# Substitutions in a nanobody against a YdeI/OmpD-associated protein

The target, a Jiangellaceae bacteriocin-protection (YdeI or OmpD-associated) protein, or possibly one domain of it: MATAEFEALLIDDDGPGCGFALPFDPKAAYGKARAPVLVSVNGTPPFRTTVAVYGGAGWIGLRKAQRADLGVDVGDTVHVAIEPDDQPRVVDVPRELSAALAADPAALRAYESMSFSHRKRYADWIAEGRKQQTRDERAAKAVRMITDGDRTP

The starting nanobody: EVQLVESGGGVVQPGGSLRLSCAASGFTISDSYMSWVRQAPGKGPEWVSWIDGKTSVKFYADSVKGRFTISRDNSKNTLYLQMNSLRPEDTALYYCARDKSPYPSGNYDYSSQGTLVTVSS

Folding the sequences together gives this model.
């Protein structure tokens, strides 16, 4: 497995949002364009993501919370290290969602039957709540939406 | 005529450092993809690192990441490999090569003869 290192300009693009383009073809380097990867920005511990494809180029998005934690924003140049991620993909389910699903076995089964992407959307939406009350309310709403067959919040 | 001439090999203790150089003539590193490759005694060639001479995008083998740094100086038309935290298993003949591909493919059209690095107490 090879690690790529480069400098990248953070930009905000209408399609993919804030992030940076890969300066190489991920299909050629990794065998697939939408490859699961580990990404480190400015030497920080790596995070897991999947390469997106926009305009024929590979792309790594950085969420607002990630940018805040890293102390970076649009217009900054960052040092990137990226490598293939060969570990099983696991959603980091917030405790509020875990607790709500544990209380509702049908919702738990429906949630577990969803794709990785759909499970992650619910988990991330809940975790992005800054206040405990917001996370609790989102978890309760998520259980109702999942039970109703909604795949996204 | 394309030539690649390497230097900087030698004997070093574990934990030590060496810097290898590879001077290119007959082409410009800034328009090329370049690799370092090593061959340990009794083993086949092992790719170590790759650089896009134009953009400075770099790739590293897992066995060397965090310890080795590839770089180039376009004004001297020279490729470098800084090797830190050397281990006995890094003992090998190291050579530089021009890679034909825009990623580490192992498809080289020219290579140097090699310089021996020995990591031994």
């Amino acid at each position: 497995m090879a690690t790529a290192e480069f400098e990248a300009l953070l930009i905000d693009d209408d399609g993919p949002g804030c992030g940076f383009a890969l300066p190489f073809d991920p299909k050629a380097a990794y065998g697939k364009a939408r490859a699961p990867v580990l990404v480190s920005v400015n030497g920080t511990p790596p995070f897991r993501t999947t390469v997106a494809v926009y305009g024929g180029a590979g792309w790594i998005g950085l969420r607002k919370a990630q940018r805040a934690d890293l102390g970076v924003d649009v217009g900054d140049t960052v040092h990137v290290a990226i490598e293939p991620d060969d570990q099983p993909r696991v959603v980091d389910v917030p405790r509020e969602l875990s607790a709500a699903l544990a209380a509702d076995p049908a919702a738990l089964r429906a949630y577990e039957s969803m794709s990785f992407s759909h499970r992650k959307r619910y988990a991330d939406w809940i975790a992005e709540g800054r206040k405990q009350q917001t996370r609790d309310e989102r978890a309760a709403k998520a259980v109702r939406m999942i039970t109703d067959g909604d795949r996204t919040p | 005529e394309v030539q690649l001439v390497e230097s900087g090999g030698g004997v070093v203790q574990p934990g030590g450092s060496l810097r290898l150089s590879c001077a290119a003539s007959g082409f410009t590193i800034s328009d090329s993809y370049m690799s370092w490759v090593r061959q340990a005694p009794g083993k086949g060639p092992e790719w170590v690192s790759w650089i896009d001479g134009k953009t400075s995008v770099k790739f590293y083998a897992d066995s060397v990441k965090g310890r080795f740094t590839i770089s180039r100086d376009n004004s001297k038309n020279t490729l470098y490999l800084q090797m830190n935290s050397l281990r006995p298993e890094d003992t090998a003949l190291y050579y530089c090569a021009r890679d034909k591909s825009p990623y580490p493919s192992g498809n080289y059209d020219y290579s140097s003869q090699g310089t021996l690095v020995t990591v031994s107490s």

Numbering is sequential along each chain, not by an antibody scheme. Residues belong to the binder unless marked as the target's.

The site centres on the target's N-terminal strand. Binder K58, Y60 and D62 form backbone hydrogen bonds with target E5, T3 and M1, respectively. F59 rests against target A4, F24 and A29, while W47 meets target A2, V57 meets target loop residue P23, and Y103 reaches target helix residue A28. K65 forms a salt bridge with target E83, which also lies near the like-charged D62.

All structures and binding effects here are computed, not measured. Each design is made from the parent, the best sequence so far, and its substitutions are kept only if it outperforms that parent.

## 1. What does S56→I + K58→I + F59→W + Y103→D do?

It is predicted to weaken binding. The design has no reliable placement on the target, so its contacts are unknown. Tryptophan may crowd the space F59 fills just after CDR2, and aspartate brings charge to CDR3 where tyrosine meets nonpolar target A28.

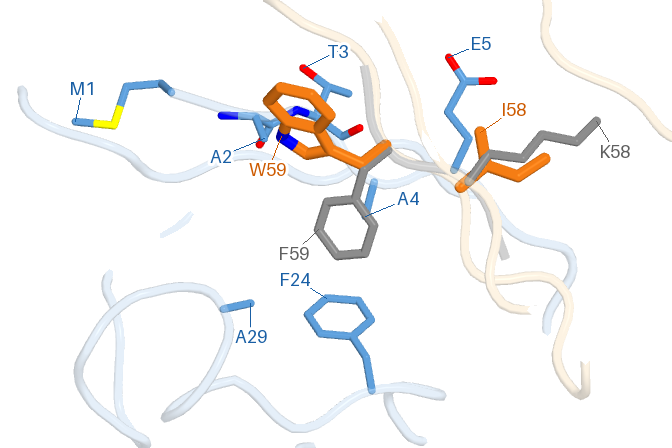
F59→W and K58→I on the parent's pose near target M1 to E5, F24 and A29, with old side chains gray, new ones orange and target residues blue. Dashes in these pictures mark polar contacts in a single prediction; the text follows the consensus of the predictions, so the two can differ.

## 2. How does V57→N + Y103→M fare?

Predicted binding weakens, and no dependable complex emerges. In the parent, V57 of CDR2 lies against target P23, whose nonpolar ring probably suits asparagine less well. The methionine's effect cannot be separated.

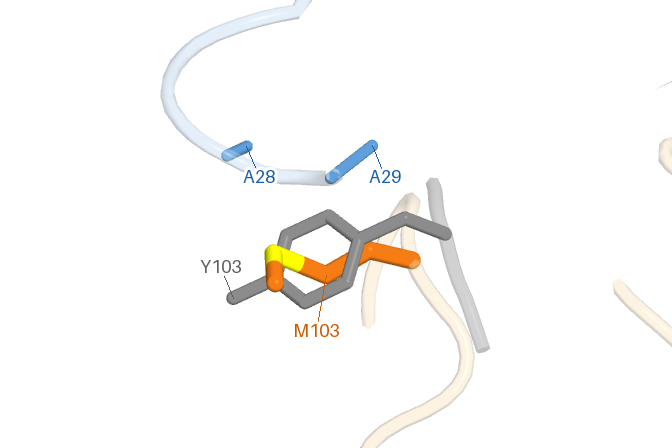
Y103→M overlaid on the parent's pose, beside target A28 and A29.

## 3. What follows from Y33→I + K58→A + S101→N + P102→G?

The set is predicted to weaken binding, and its docking is uncertain. Of these residues, only K58 steadily contacts the target in the parent, through backbone atoms that alanine also has. Contacts therefore do not explain the result.

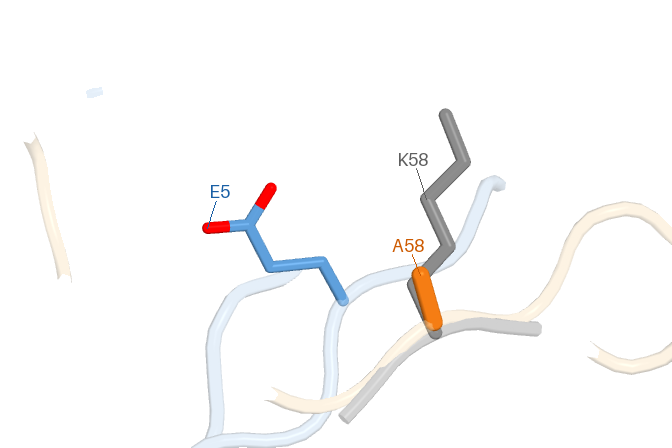
K58→A on the parent's pose, beside target E5.

## 4. Does K58→W + F59→Y help or hurt?

It hurts: the pair is predicted to weaken binding and yields no trustworthy pose. Tyrosine adds a hydroxyl where F59 meets nonpolar target A4, F24 and A29, which may be costly to bury. The bulky tryptophan could also contribute.

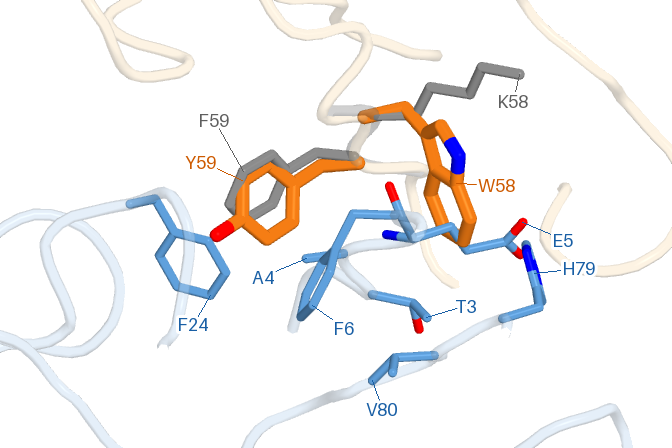
F59→Y and K58→W on the parent's pose, near target T3 to F6, F24, H79 and V80.

## 5. What is the effect of T28→S + S56→G + K100→T + P102→G?

Weaker binding is predicted, with no settled placement. In the parent, S56 only grazes target E5 and the others make no lasting contact. The glycines might loosen CDR2 and CDR3, but the contacts offer no explanation.

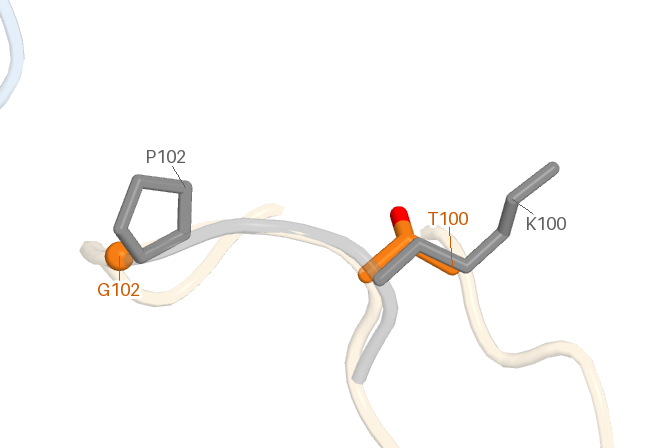
P102→G and K100→T on the parent's pose, with no target residue close enough to draw.

## 6. How does K58→R + F59→Y compare with the parent?

It is predicted to weaken binding, and the complex is again uncertain. Arginine keeps the charge at 58, and tyrosine keeps the ring facing target F24. F59→Y is shared with design 4, which casts suspicion on its hydroxyl, although both designs also replace K58.

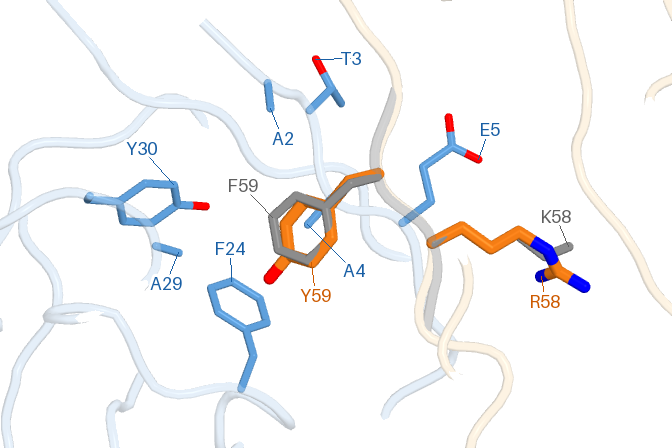
F59→Y and K58→R on the parent's pose, near target A2 to E5, F24, A29 and Y30.

## 7. What does I29→L + T55→I + K100→T + Y103→L do?

It is predicted to strengthen binding greatly, and this design becomes the parent. L103 contacts target A28 and A29, whereas tyrosine reaches only the first. I55 gains a faint touch on target P23, L29 and T100 make no steady contact, and F59 loses its contact with target A29.

A smaller aliphatic side chain plausibly fits closer against the helix's alanines, though the four substitutions share the credit.

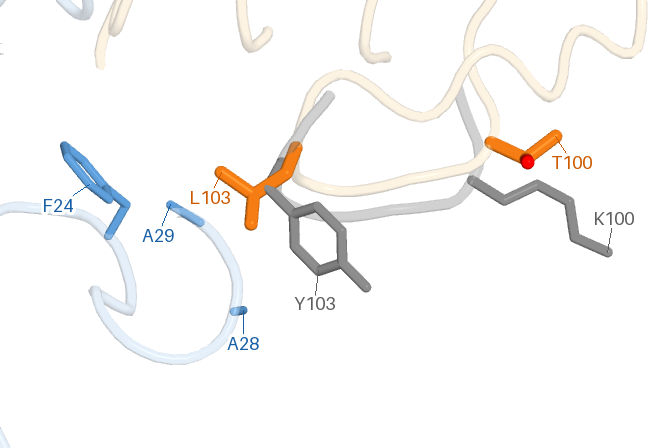
Y103→L and K100→T, with target F24, A28 and A29.

## 8. How does I55→Q + S56→P + K58→L + P102→G fare?

Predicted binding weakens sharply, and the nanobody cannot be placed reliably. I55 and S56 have only glancing contacts to lose, with target P23 and E5. Proline might instead distort the backbone leading into the hydrogen bond between residue 58 and target E5.

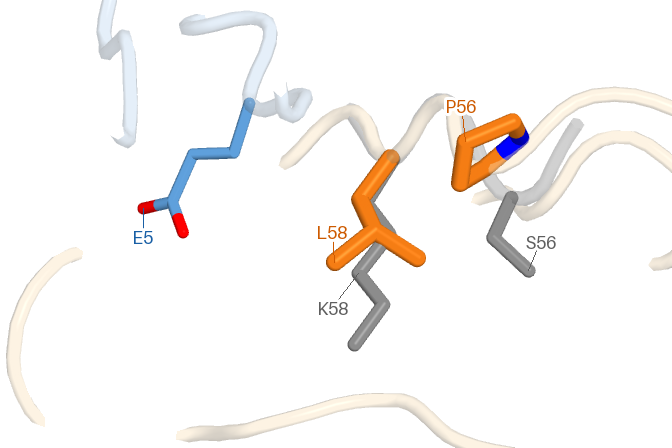
K58→L and S56→P on the parent's pose, beside target E5.

## 9. What follows from S56→R + L103→V?

The pair is predicted to strengthen binding by a wide margin, and both substitutions pass into the new parent. V103 keeps target A28 and A29 and adds target F24. R56 brushes target E5, F6, E7 and P23, where serine brushes only the first. In this design, V57 lies against target F6, P23 and F24, and F59 again meets target A29.

Compact valine may nestle better between the target's helix and F24, while arginine may complement the nearby glutamates, although no salt bridge appears. Neither effect is isolated.

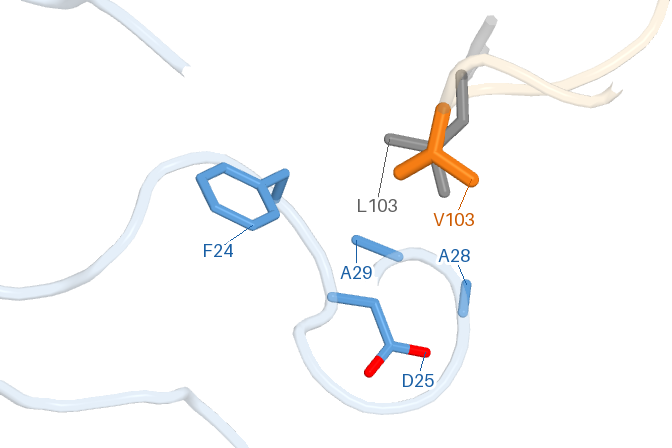
L103→V, with target F24, D25, A28 and A29.

## 10. Does S101→G + V103→F help or hurt?

Much weaker binding is predicted, so the parent stays. F103 retains target A28 but loses target F24 and A29, while residue 101 has no steady contact before or after. Phenylalanine thus behaves like the original tyrosine, suggesting that an aromatic ring is too large to settle here.

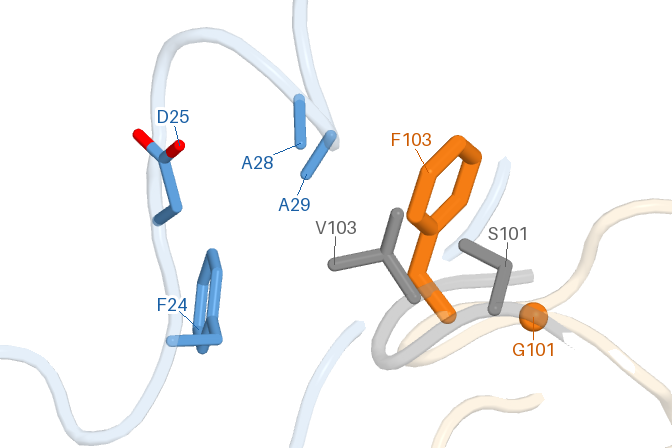
V103→F and S101→G, with target F24, D25, A28 and A29.

## 11. What is the effect of V57→T + F59→H?

This design is predicted to weaken binding greatly and has no dependable pose. Both substitutions roughly preserve shape while adding polarity. Since V57 and F59 both lean on target F24 and its nonpolar neighbours, the result suggests that this patch needs hydrophobic partners.

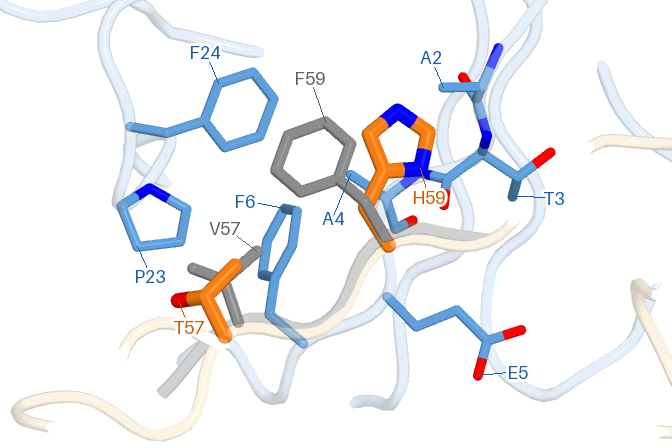
F59→H and V57→T on the parent's pose, near target A2 to F6, P23 and F24.

## 12. How does F59→M + V103→I compare with the parent?

Its predicted binding is far weaker. M59 keeps target A4 and F24 but loses target A29, and I103 keeps the helix alanines but loses target F24. The backbone hydrogen bond from D62 to target M1 also disappears.

Both new side chains are nonpolar, so hydrophobicity alone seems insufficient. The flat ring at 59, the small branched residue at 103, or both probably matter for fit.

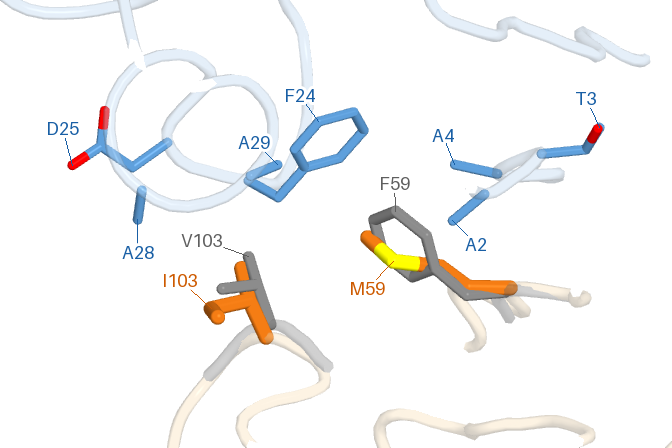
F59→M and V103→I, with target A2 to A4, F24, D25, A28 and A29.

## 13. What does R56→Y + K58→V + F59→Y + V103→T do?

It is predicted to weaken binding severely, leaving the new contacts unresolved. Positions 59 and 103 each gain a hydroxyl where the parent meets target F24 and A29, a likely mismatch. Two positive charges near target E5 are also removed.

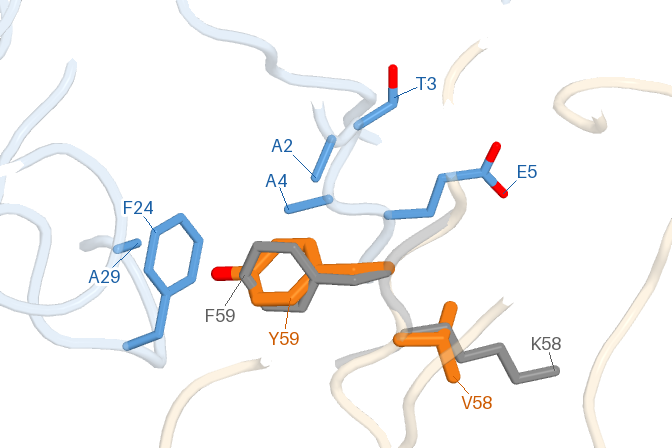
F59→Y and K58→V on the parent's pose, near target A2 to E5, F24 and A29.

## 14. How does K58→E + V103→Y fare?

Binding is predicted to weaken greatly, with no reliable complex. Tyrosine probably gives up valine's broader fit against target F24, A28 and A29. Glutamate might repel target E5, but designs with neutral or positive replacements at 58 also lose, so repulsion is no general explanation.

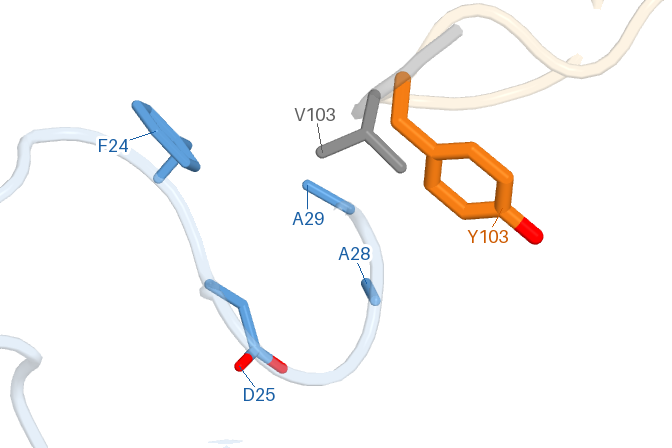
V103→Y, with target F24, D25, A28 and A29.

## 15. What follows from I55→E + R56→P + V103→Y + P104→F?

Together they are predicted to weaken binding sharply, and the placement is uncertain. I55 and P104 have no steady contact in the parent. Tyrosine again puts a ring where valine fits the target's helix, and adding one proline while removing another may reshape both loops.

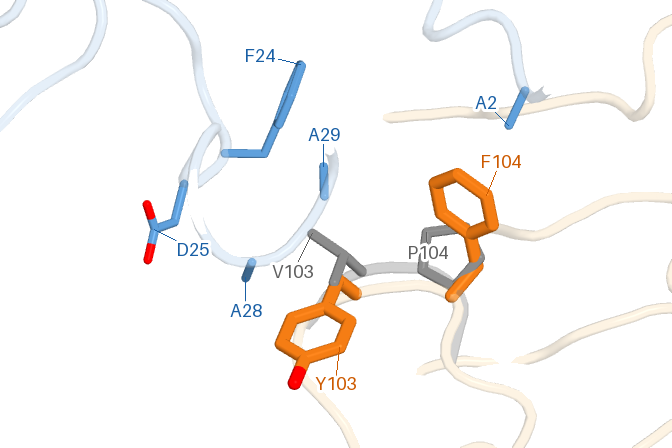
V103→Y and P104→F on the parent's pose, near target A2, F24, D25, A28 and A29.

## 16. What is the effect of R56→P + K58→E + F59→D + V103→A?

The prediction is much weaker binding, without a trustworthy pose. Aspartate puts a charge where F59 covers target A4, F24 and A29, and alanine may be too short to replace valine. Segment 56–59 also turns from positive to negative beside an acidic target strand.

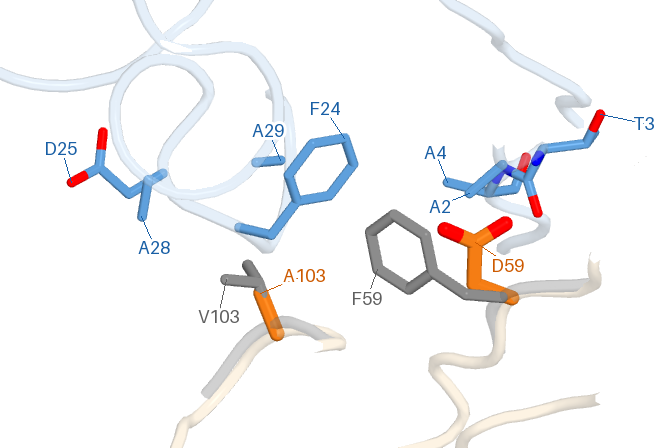
V103→A and F59→D on the parent's pose, near target A2 to A4, F24, D25, A28 and A29.

## 17. Does R56→K + V57→F + K58→V + V103→M help or hurt?

The set is predicted to weaken binding greatly, and no clear docking emerges. Both parent valines that contact target F24 become larger residues, which may crowd the patch. The substitutions at 56 and 58 could contribute too.

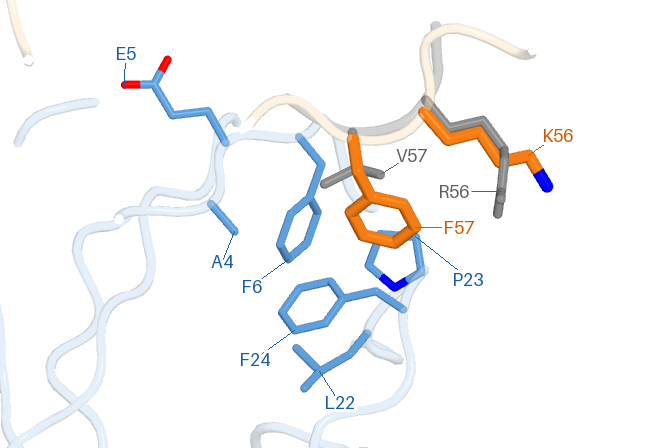
V57→F and R56→K on the parent's pose, near target A4 to F6 and L22 to F24.

## What this target wants from a binder

Design 9 is the best overall, with far stronger predicted binding than the start and a confidently modelled interface. It carries I29→L + T55→I + S56→R + K100→T + Y103→V.

Its sequence: EVQLVESGGGVVQPGGSLRLSCAASGFTLSDSYMSWVRQAPGKGPEWVSWIDGKIRVKFYADSVKGRFTISRDNSKNTLYLQMNSLRPEDTALYYCARDTSPVPSGNYDYSSQGTLVTVSS

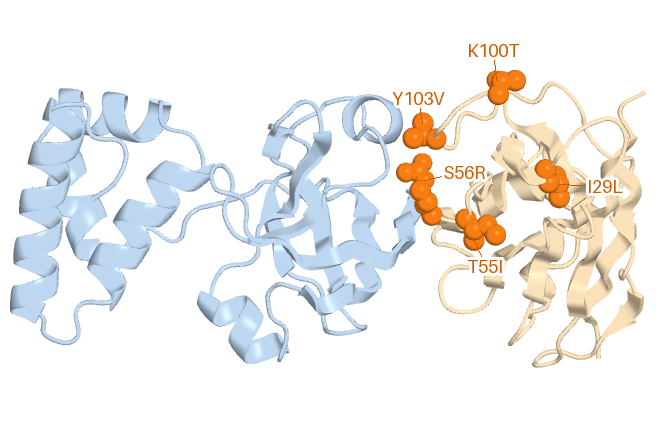
The final complex, with the target pale blue, the binder pale orange and side chains that differ from the start as orange spheres.

The predictions favor a closely fitted nonpolar cluster around target F24: valine at 57, phenylalanine at 59 and a compact aliphatic residue at 103, with valine in the best design. Beside it, the backbones of K58, Y60 and D62 pair with target E5, T3 and M1. W47 covers target A2, and K65 forms a hydrogen bond with target T3 and a salt bridge with target E83. Positions 47, 60, 62 and 65 are never varied, so their preferences are untested. Arginine at 56 may suit the nearby acidic strand.

The predictions disfavor designs with polar residues at 57, 59 or 103, aromatic rings at 57 or 103, proline at 56, glycine at 101 or 102, or any tested replacement of K58 or F59. Every design combines substitutions, so these preferences for individual positions remain inferences.